# Mutating a minibinder against a bacterial DUF4178 protein

The target is a DUF4178 domain-containing protein from bacteria.

Target sequence: MLDFDKLFKESKGKPILYKGSTISRLDEFPISNEDTLIISIEKTNSSCRQGVTIDVTGHFEIDGQVYKKGKGLRMLFWEDTYNEPLKVFTKKGSVGVYNIWETITYHPFKNELGETVNKEYKAVHYWFNGAGMIVEEIENGRRYHCNDFRPSENFDAIVFTVQRIVK

Starting binder sequence: MMTPEEAVKQLREVYKMYKEEGTITKEEAESLFLGILTRYIEENGKPHVVPEDLFFDDDLFDDDDSALYKLLNIQ

The two are predicted to dock like this:
């Protein structure tokens, strides 16, 4: 059963080697301040909704609107939503890139009548069990071949690219 | 369509399950929190932008919902 949790604990979150491939859970994607990124989801192969997170120390601009709060932000892209170009403002020299997935979960909740019922929630997940990415350099960016939590050696739960736009 | 009031209610439900009842782990609470925000953002047609360090800030869950409403307006 494919499970990378122990290996990533031992590596302290750094990339690991598995069957000749380097596997990452977080990729530090090189970027210059004010670069604009296009995220493209090329395919998905999972019963769970698949997505991508871009994590910045800094802030974003999307369609002319500035999004700024605190030290940093996450931008989430999903397989079934339109993705706009993402302008990135950071002094760090990189953004974090990783895949995410969504499940439906049920949790006990006491309703207005005092009855305990199982209430349905959606939950967003990352970085456990089979999760990992094989990272490929491409023109102006990278392609990510990813597992979600399932024990798979195909790394195809989601395949996506992150590319810089030439200004 | 999820209203800001319903989103705030659900975020408080997750906080209650984690902090008061102890029925979910920190990781489960974070996953649920992100799920609620994702649903709210999608149903309101906005980009899925969330703060990096948001979930376990105790100031967010004081008696005053104003911080939660500000979170929902970051979009």

All structures and mutation effects here come from computation, and none is measured experimentally.

## 1. Glu21→Gln

Glu21, in the binder's first helix, makes no lasting contact with the target. With glutamine there, predicted affinity increases, and this variant becomes the running best.

Gln21 rests against target Phe109 and Lys110 and hydrogen-bonds to the Lys110 backbone. Binder Lys16 and Met17 also reach target Phe109, and binder Ile24 meets target His107, although binder Glu30 loses its links to target Arg74 and Tyr126. Unlike a carboxylate, the amide can donate a hydrogen bond, which probably helps seat the helix.

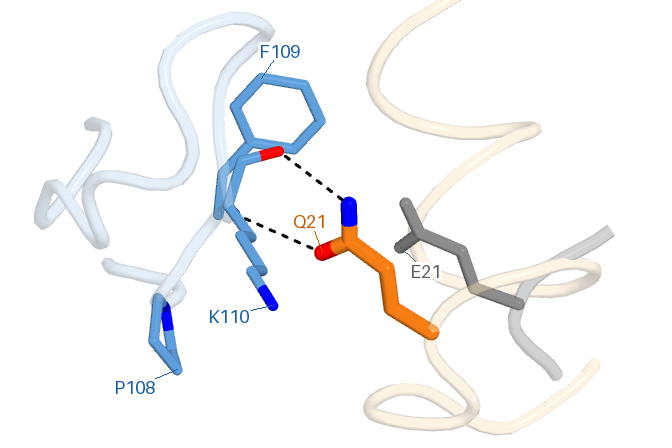
Glu21→Gln, with the old side chain in gray, the new one in orange, and target Pro108, Phe109 and Lys110 in blue. Dashes in these pictures mark polar contacts in a single prediction; the text counts only contacts that most of the models share.

## 2. Ile24→His + Glu52→Pro

Both binder residues lie in loops. Ile24 touches target His107, while Glu52 lies against target Gly72 and Leu73, near Asp55, and makes backbone hydrogen bonds to Gly72 and Arg74. The pair is computed to be unfavorable.

His24 adds a hydrogen bond to His107, but Pro52 loses both backbone bonds. Proline's lack of an amide hydrogen is a plausible cause, though neither mutation is tested alone.

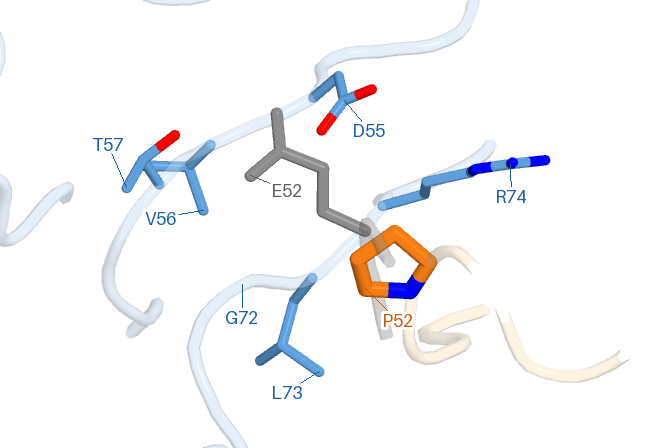
Glu52→Pro beside target Asp55, Gly72, Leu73 and Arg74.

## 3. Ile74→Val

Binder Ile74, in the third helix, leans on target Lys69. Shortening it leaves computed binding about level, so isoleucine stays. Valine reaches the same lysine, suggesting that the extra carbon contributes little.

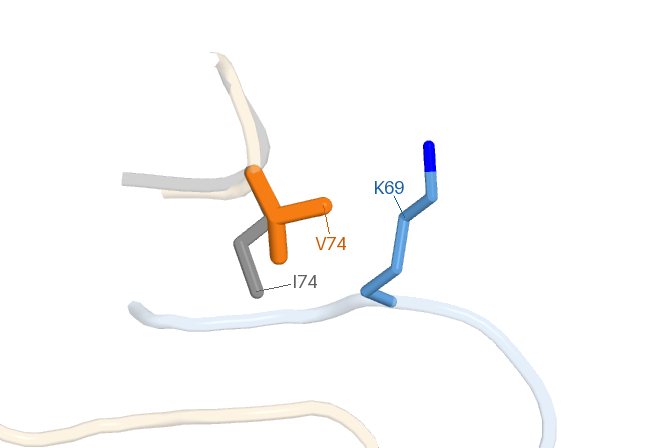
Ile74→Val beside target Lys69.

## 4. Val14→Ile + His48→Tyr

Val14, in the binder's first helix, only grazes target Tyr121. Binder loop residue His48 contacts target Leu76 and Trp78, hydrogen-bonding to Trp78 and pairing backbones with Leu76. The predicted effect is neutral, and neither mutation is kept.

Ile14 remains marginal. Tyr48 preserves the backbone bond and reaches target Thr81 but gives up the hydrogen bond to Trp78, possibly an even trade.

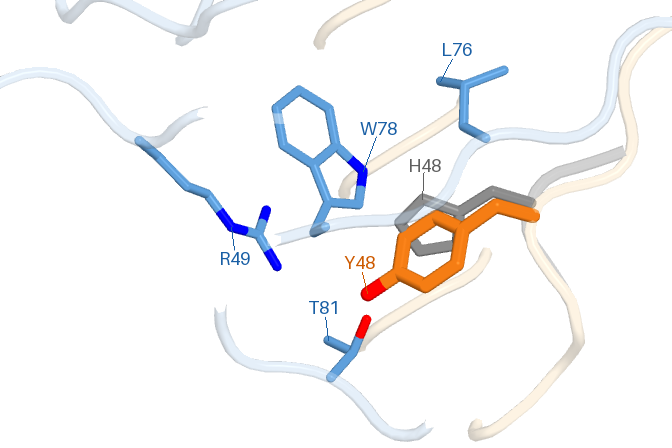
His48→Tyr among target Arg49, Leu76, Trp78 and Thr81.

## 5. Gly35→Arg + Val49→Met

Gly35, in the binder's second helix, skims target Lys122, Ala123 and Val124. Val49, in the binder's strand, sits against target Tyr67 and Leu73. Predicted affinity decreases sharply.

The variant has no reliable modelled placement, so its contacts cannot be read. Arginine may not fit where glycine lets the helix approach closely, or methionine may disturb the strand's packing.

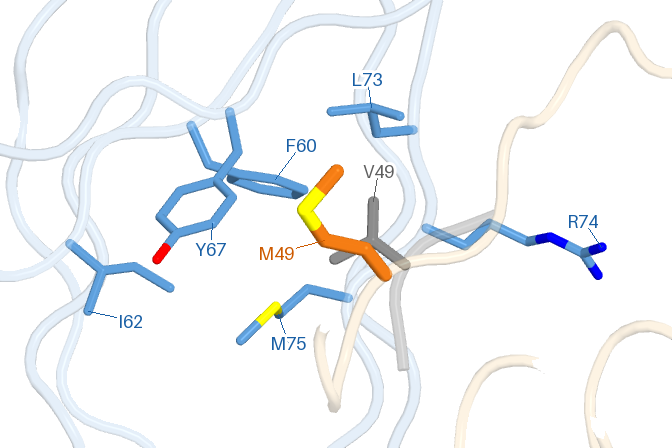
Val49→Met with target Phe60, Ile62, Tyr67, Leu73 and Met75.

## 6. Val49→Ile

Binder Val49, next to target Tyr67 and Leu73, now gains one carbon and stays β-branched. The modelled interaction is about as strong as before, and the running best stands. Ile49 keeps both contacts and adds target Met75, so this hydrophobic patch appears to have spare room, with no clear reward for this addition alone.

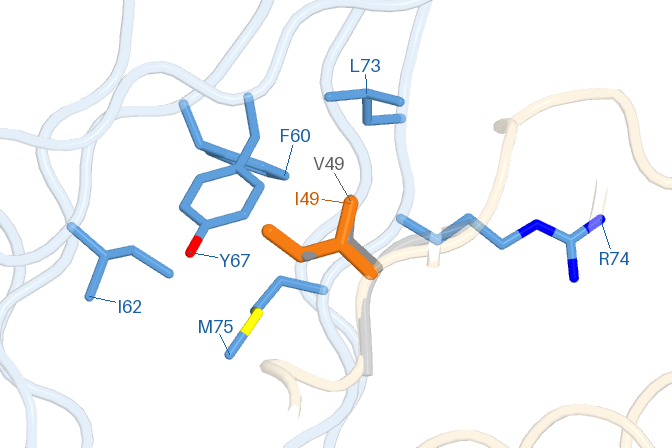
Val49→Ile with target Phe60, Ile62, Tyr67, Leu73 and Met75.

## 7. Glu42→Ala + Pro47→Glu

Glu42, in the binder's second helix, forms a salt bridge with target Arg49 and lies near the like-charged Asp80. Binder loop residue Pro47 covers target Ile62, Tyr67 and Met75. Computed binding goes down.

Ala42 has no stable contact, while Glu47 keeps the proline's neighbors. The cost may come from losing the salt bridge, placing a charge on a largely nonpolar surface, or both.

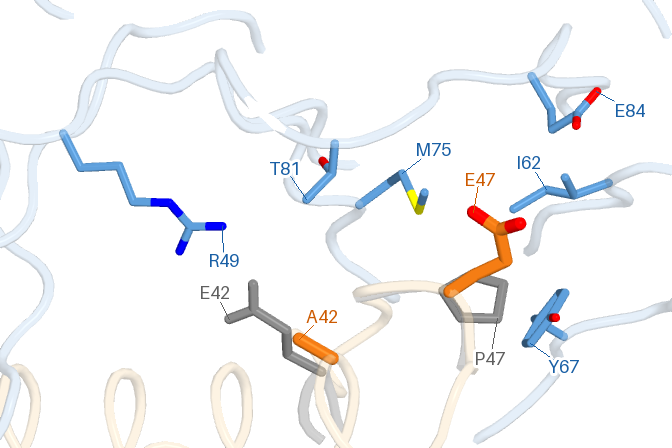
Glu42→Ala + Pro47→Glu near target Arg49, Ile62, Tyr67 and Met75.

## 8. Lys16→Arg

Lys16, in the binder's first helix, lies along target Phe109. Predicted affinity is essentially unchanged, and lysine is retained. Arg16 holds that contact and adds a salt bridge to target Glu112, which may be worth little because water competes for surface charges.

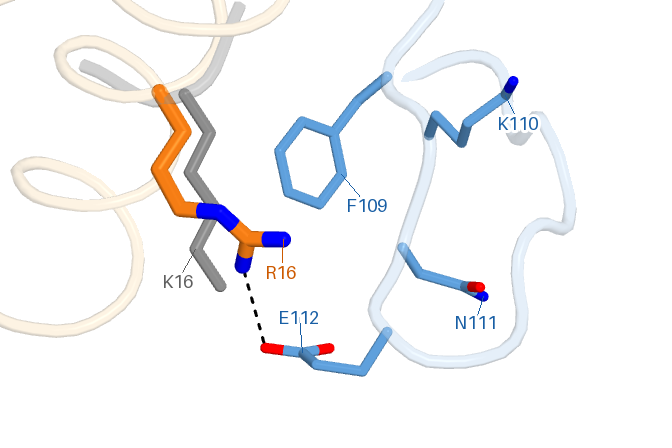
Lys16→Arg beside target Phe109, Lys110, Asn111 and Glu112.

## 9. Glu52→Tyr

Binder Glu52 sits close to the negative charge of target Asp55, while its backbone bonds to target Gly72 and Arg74. The mutation is computed to be roughly neutral and is not carried forward.

Tyr52 removes the like-charge pairing, touches Asp55 and keeps both backbone bonds. Together with variant 2, this suggests that the backbone matters more here than the side chain.

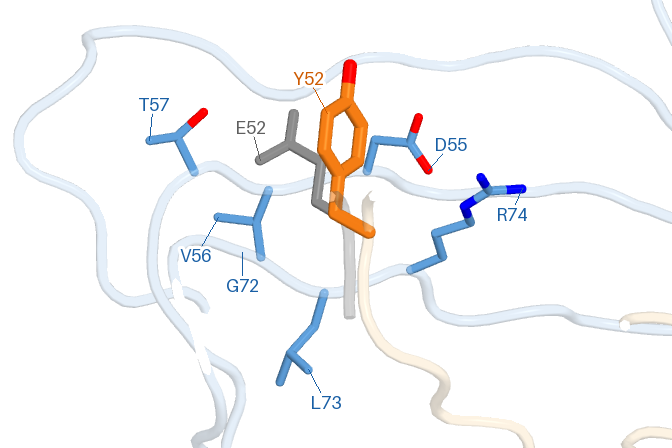
Glu52→Tyr beside target Asp55, Gly72, Leu73 and Arg74.

## 10. Glu13→Ile + Val50→Glu

Glu13, in the binder's first helix, touches target Phe109, forms a salt bridge with Lys119 and hydrogen-bonds to Tyr121. Binder strand residue Val50 lies against target Arg74 and pairs with its backbone. The predicted effect is strongly negative.

No trustworthy bound arrangement emerges. Isoleucine cannot make Glu13's polar contacts, and glutamate generally suits a strand less well than valine, so both regions may suffer at once.

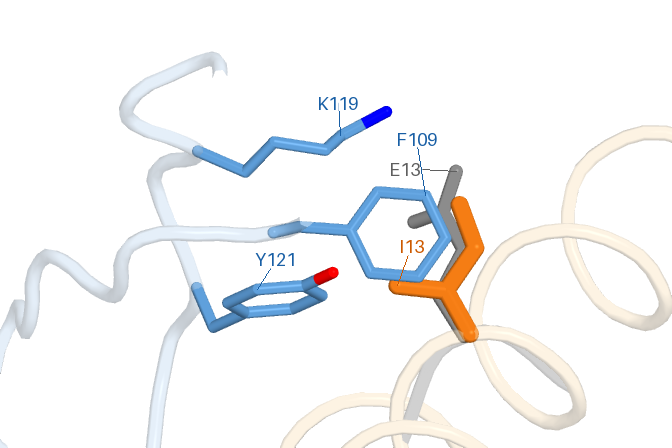
Glu13→Ile with target Phe109, Lys119 and Tyr121, the variant overlaid on the earlier design's pose.

## 11. Val49→Ile + Val50→Ile

In the binder's strand, Val49 contacts target Tyr67 and Leu73, and Val50 contacts target Arg74. With both enlarged, the modelled interaction gets stronger, and the pair joins Gln21 in the running best.

Ile49 now also reaches target Phe60 and Met75, while Ile50 keeps its packing and backbone bond with Arg74. Binder Ser31 gains a hydrogen bond to target His125, binder Leu54 replaces Glu52 in bonding to Arg74, and binder His48 leaves target Trp78. Since Val49→Ile alone is neutral, the gain seems to need Ile50, by itself or in combination. Larger β-branched side chains may improve the fit while preserving the strand.

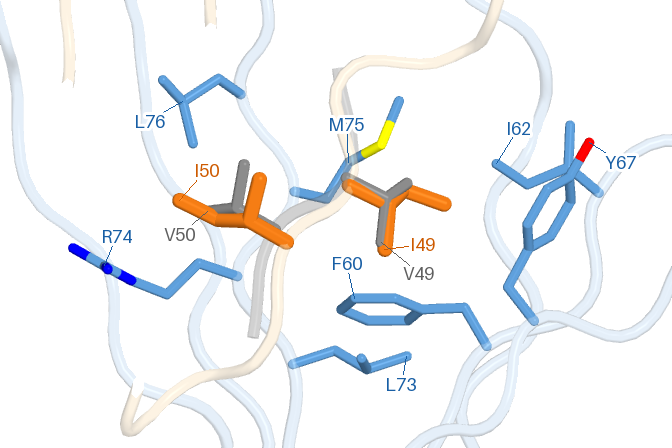
Val49→Ile + Val50→Ile against target Phe60, Tyr67, Leu73, Arg74 and Met75.

## 12. His48→Pro

In the running best, binder His48 rests on target Leu76 and shares a backbone hydrogen bond with it. Proline is computed to be unfavorable here.

Pro48 holds no consistent contact and the binder shifts, separating its Pro47 from target Tyr67 and Met75 and its Ser31 from target His125. Tyrosine keeps the backbone bond and is tolerated in variant 4, so the likely problem is that proline interrupts the pairing.

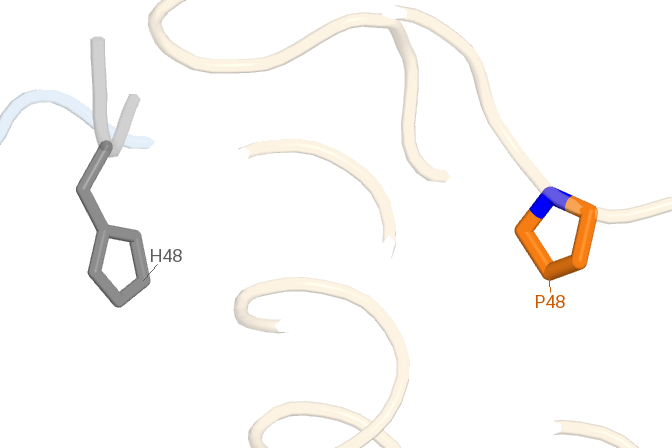
His48→Pro, with the old binder overlaid on the new pose and no target residue near enough to draw.

## 13. His48→Pro + Ile74→Val

This variant combines mutations at binder His48, paired with target Leu76, and binder Ile74, which touches target Lys69. The modelled interaction gets weaker.

The binder shifts again, and neither new residue stays in contact. Proline is the likelier cause, since it is unfavorable alone, whereas Ile74→Val is neutral in variant 3.

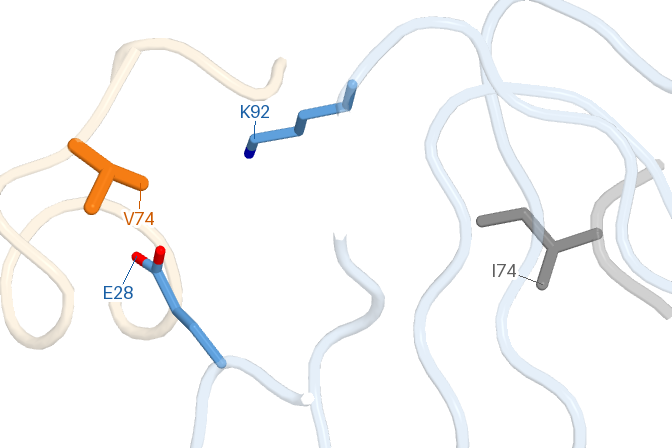
Ile74→Val with target Glu28 and Lys92, the old binder overlaid on the new pose.

## 14. Gln10→Arg + Glu13→Ile

In the binder's first helix, Gln10 just brushes target Tyr121, while Glu13 engages target Phe109, Lys119 and Tyr121. Predicted affinity decreases.

Arg10 finds no regular partner. Ile13 still touches Phe109 but loses the salt bridge and hydrogen bond, a plausible cost, although Arg10 may contribute. The milder decline than in variant 10 hints that Val50→Glu adds damage there, though the backgrounds differ.

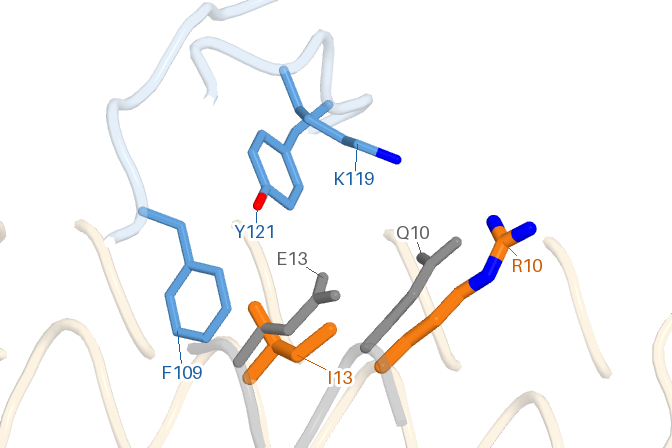
Gln10→Arg + Glu13→Ile near target Phe109, Lys119 and Tyr121.

## 15. Glu13→Phe + Leu34→Tyr

Aromatic rings replace binder Glu13, the partner of target Phe109, Lys119 and Tyr121, and binder Leu34, which meets target Val124 from the second helix. Computed binding goes down steeply.

Phe13 keeps only a glancing contact with Tyr121, binder Lys16 leaves target Phe109, and binder Gln21 no longer rests on target Lys110. Tyr34 adds contacts with target Arg74 and Tyr126, including a hydrogen bond to Arg74. A loosened first helix probably outweighs these additions, but the tyrosine cannot be cleared of blame.

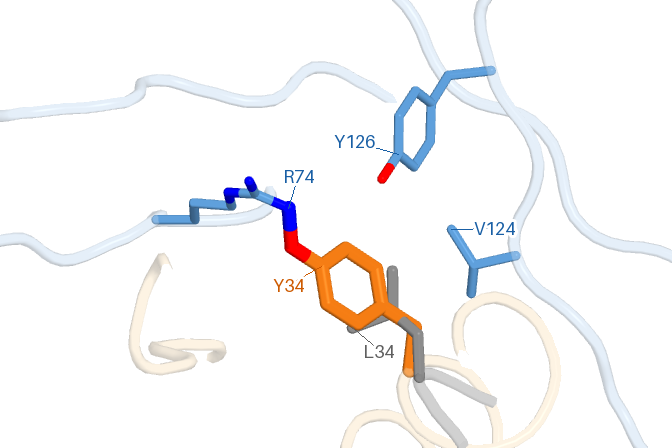
Leu34→Tyr among target Arg74, Val124 and Tyr126.

## 16. Pro51→Lys

Pro51, in the binder's strand, lightly contacts target Lys69, Gly72, Leu73 and Arg74. The predicted effect of lysine is negative.

Lys51 only grazes Gly72 and Leu73. Elsewhere, binder Ser31 loses its bond to target His125, and binder Pro47 and Ile50 lose packing against target Met75 and Arg74, respectively. The position's own contacts explain little, but proline's rigidity may hold its neighbors in place.

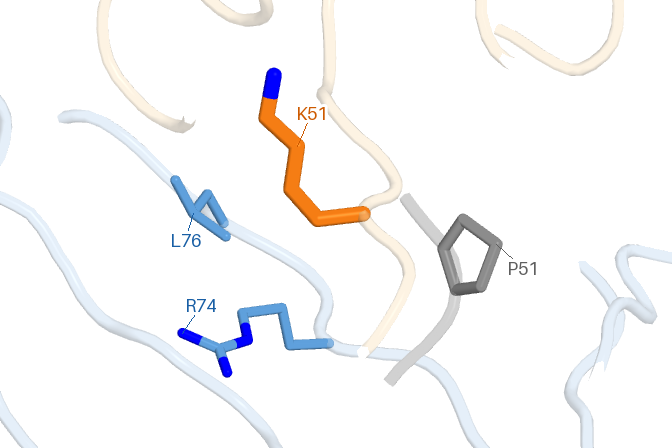
Pro51→Lys with target Arg74 and Leu76, the old binder overlaid on the new pose.

## 17. Lys46→Leu + His48→Tyr

In the loop before the binder's strand, Lys46 has no persistent target contact and His48 pairs with target Leu76. Computed binding hardly moves, so neither mutation is adopted.

Leu46 remains unengaged. Tyr48 keeps the backbone bond and adds target Trp78 and Thr81, while binder Pro47 loses target Met75 and binder Leu54 loses its bond to target Arg74. Gains and losses may cancel.

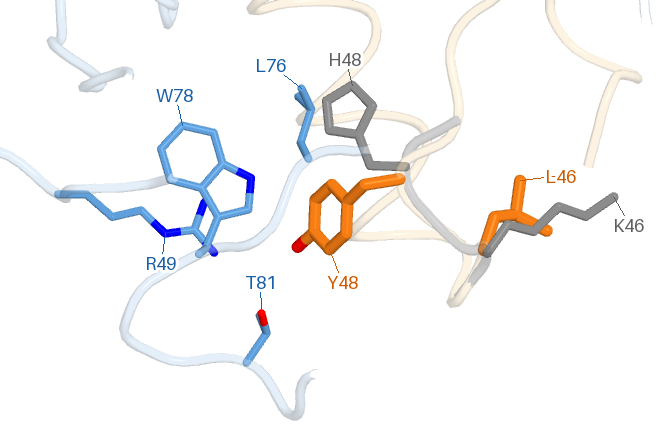
Lys46→Leu + His48→Tyr with target Arg49, Leu76, Trp78 and Thr81.

## The overall best design

Variant 11 is the overall best, carrying Glu21→Gln + Val49→Ile + Val50→Ile. Its predicted binding is much stronger than that of the starting design, and its interface is modelled with confidence.

Final binder sequence: MMTPEEAVKQLREVYKMYKEQGTITKEEAESLFLGILTRYIEENGKPHIIPEDLFFDDDLFDDDDSALYKLLNIQ

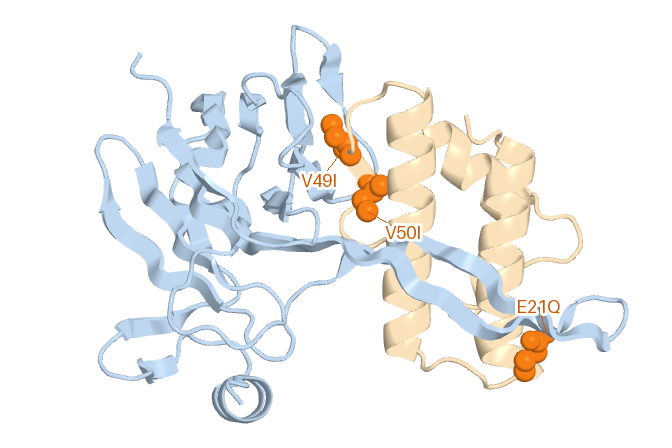
The final complex, with the target in pale blue, the binder in pale orange, and side chains that differ from the start as orange spheres.

## What this target wants from a binder

The predictions favor a short binder segment that pairs its backbone with target Leu76, Arg74 and Gly72, here through binder positions 48, 50 and 52. Hydrophobic, β-branched side chains suit binder positions 49 and 50, with isoleucine at both doing best and Ile49 covering target Phe60, Tyr67, Leu73 and Met75. Binder positions 48 and 52 accept tyrosine, but proline is disfavored at 48 and suspect at 52. At 51, by contrast, proline does better than lysine.

Around target Phe109, the predictions favor a helix that combines packing with specific polar contacts: glutamine at binder position 21 for the target Lys110 backbone, and probably glutamate at 13 for target Lys119 and Tyr121. The binder's second helix adds a backbone bond from Ser31 to target Val124 and a salt bridge from Glu42 to target Arg49.

On the less certain evidence of paired mutations, the predictions argue against hydrophobic residues at binder position 13, glutamate at 47 or 50, alanine at 42, and arginine at 35 together with methionine at 49. Extra contacts alone, such as those of binder Arg16 or Tyr48, bring no clear computed gain.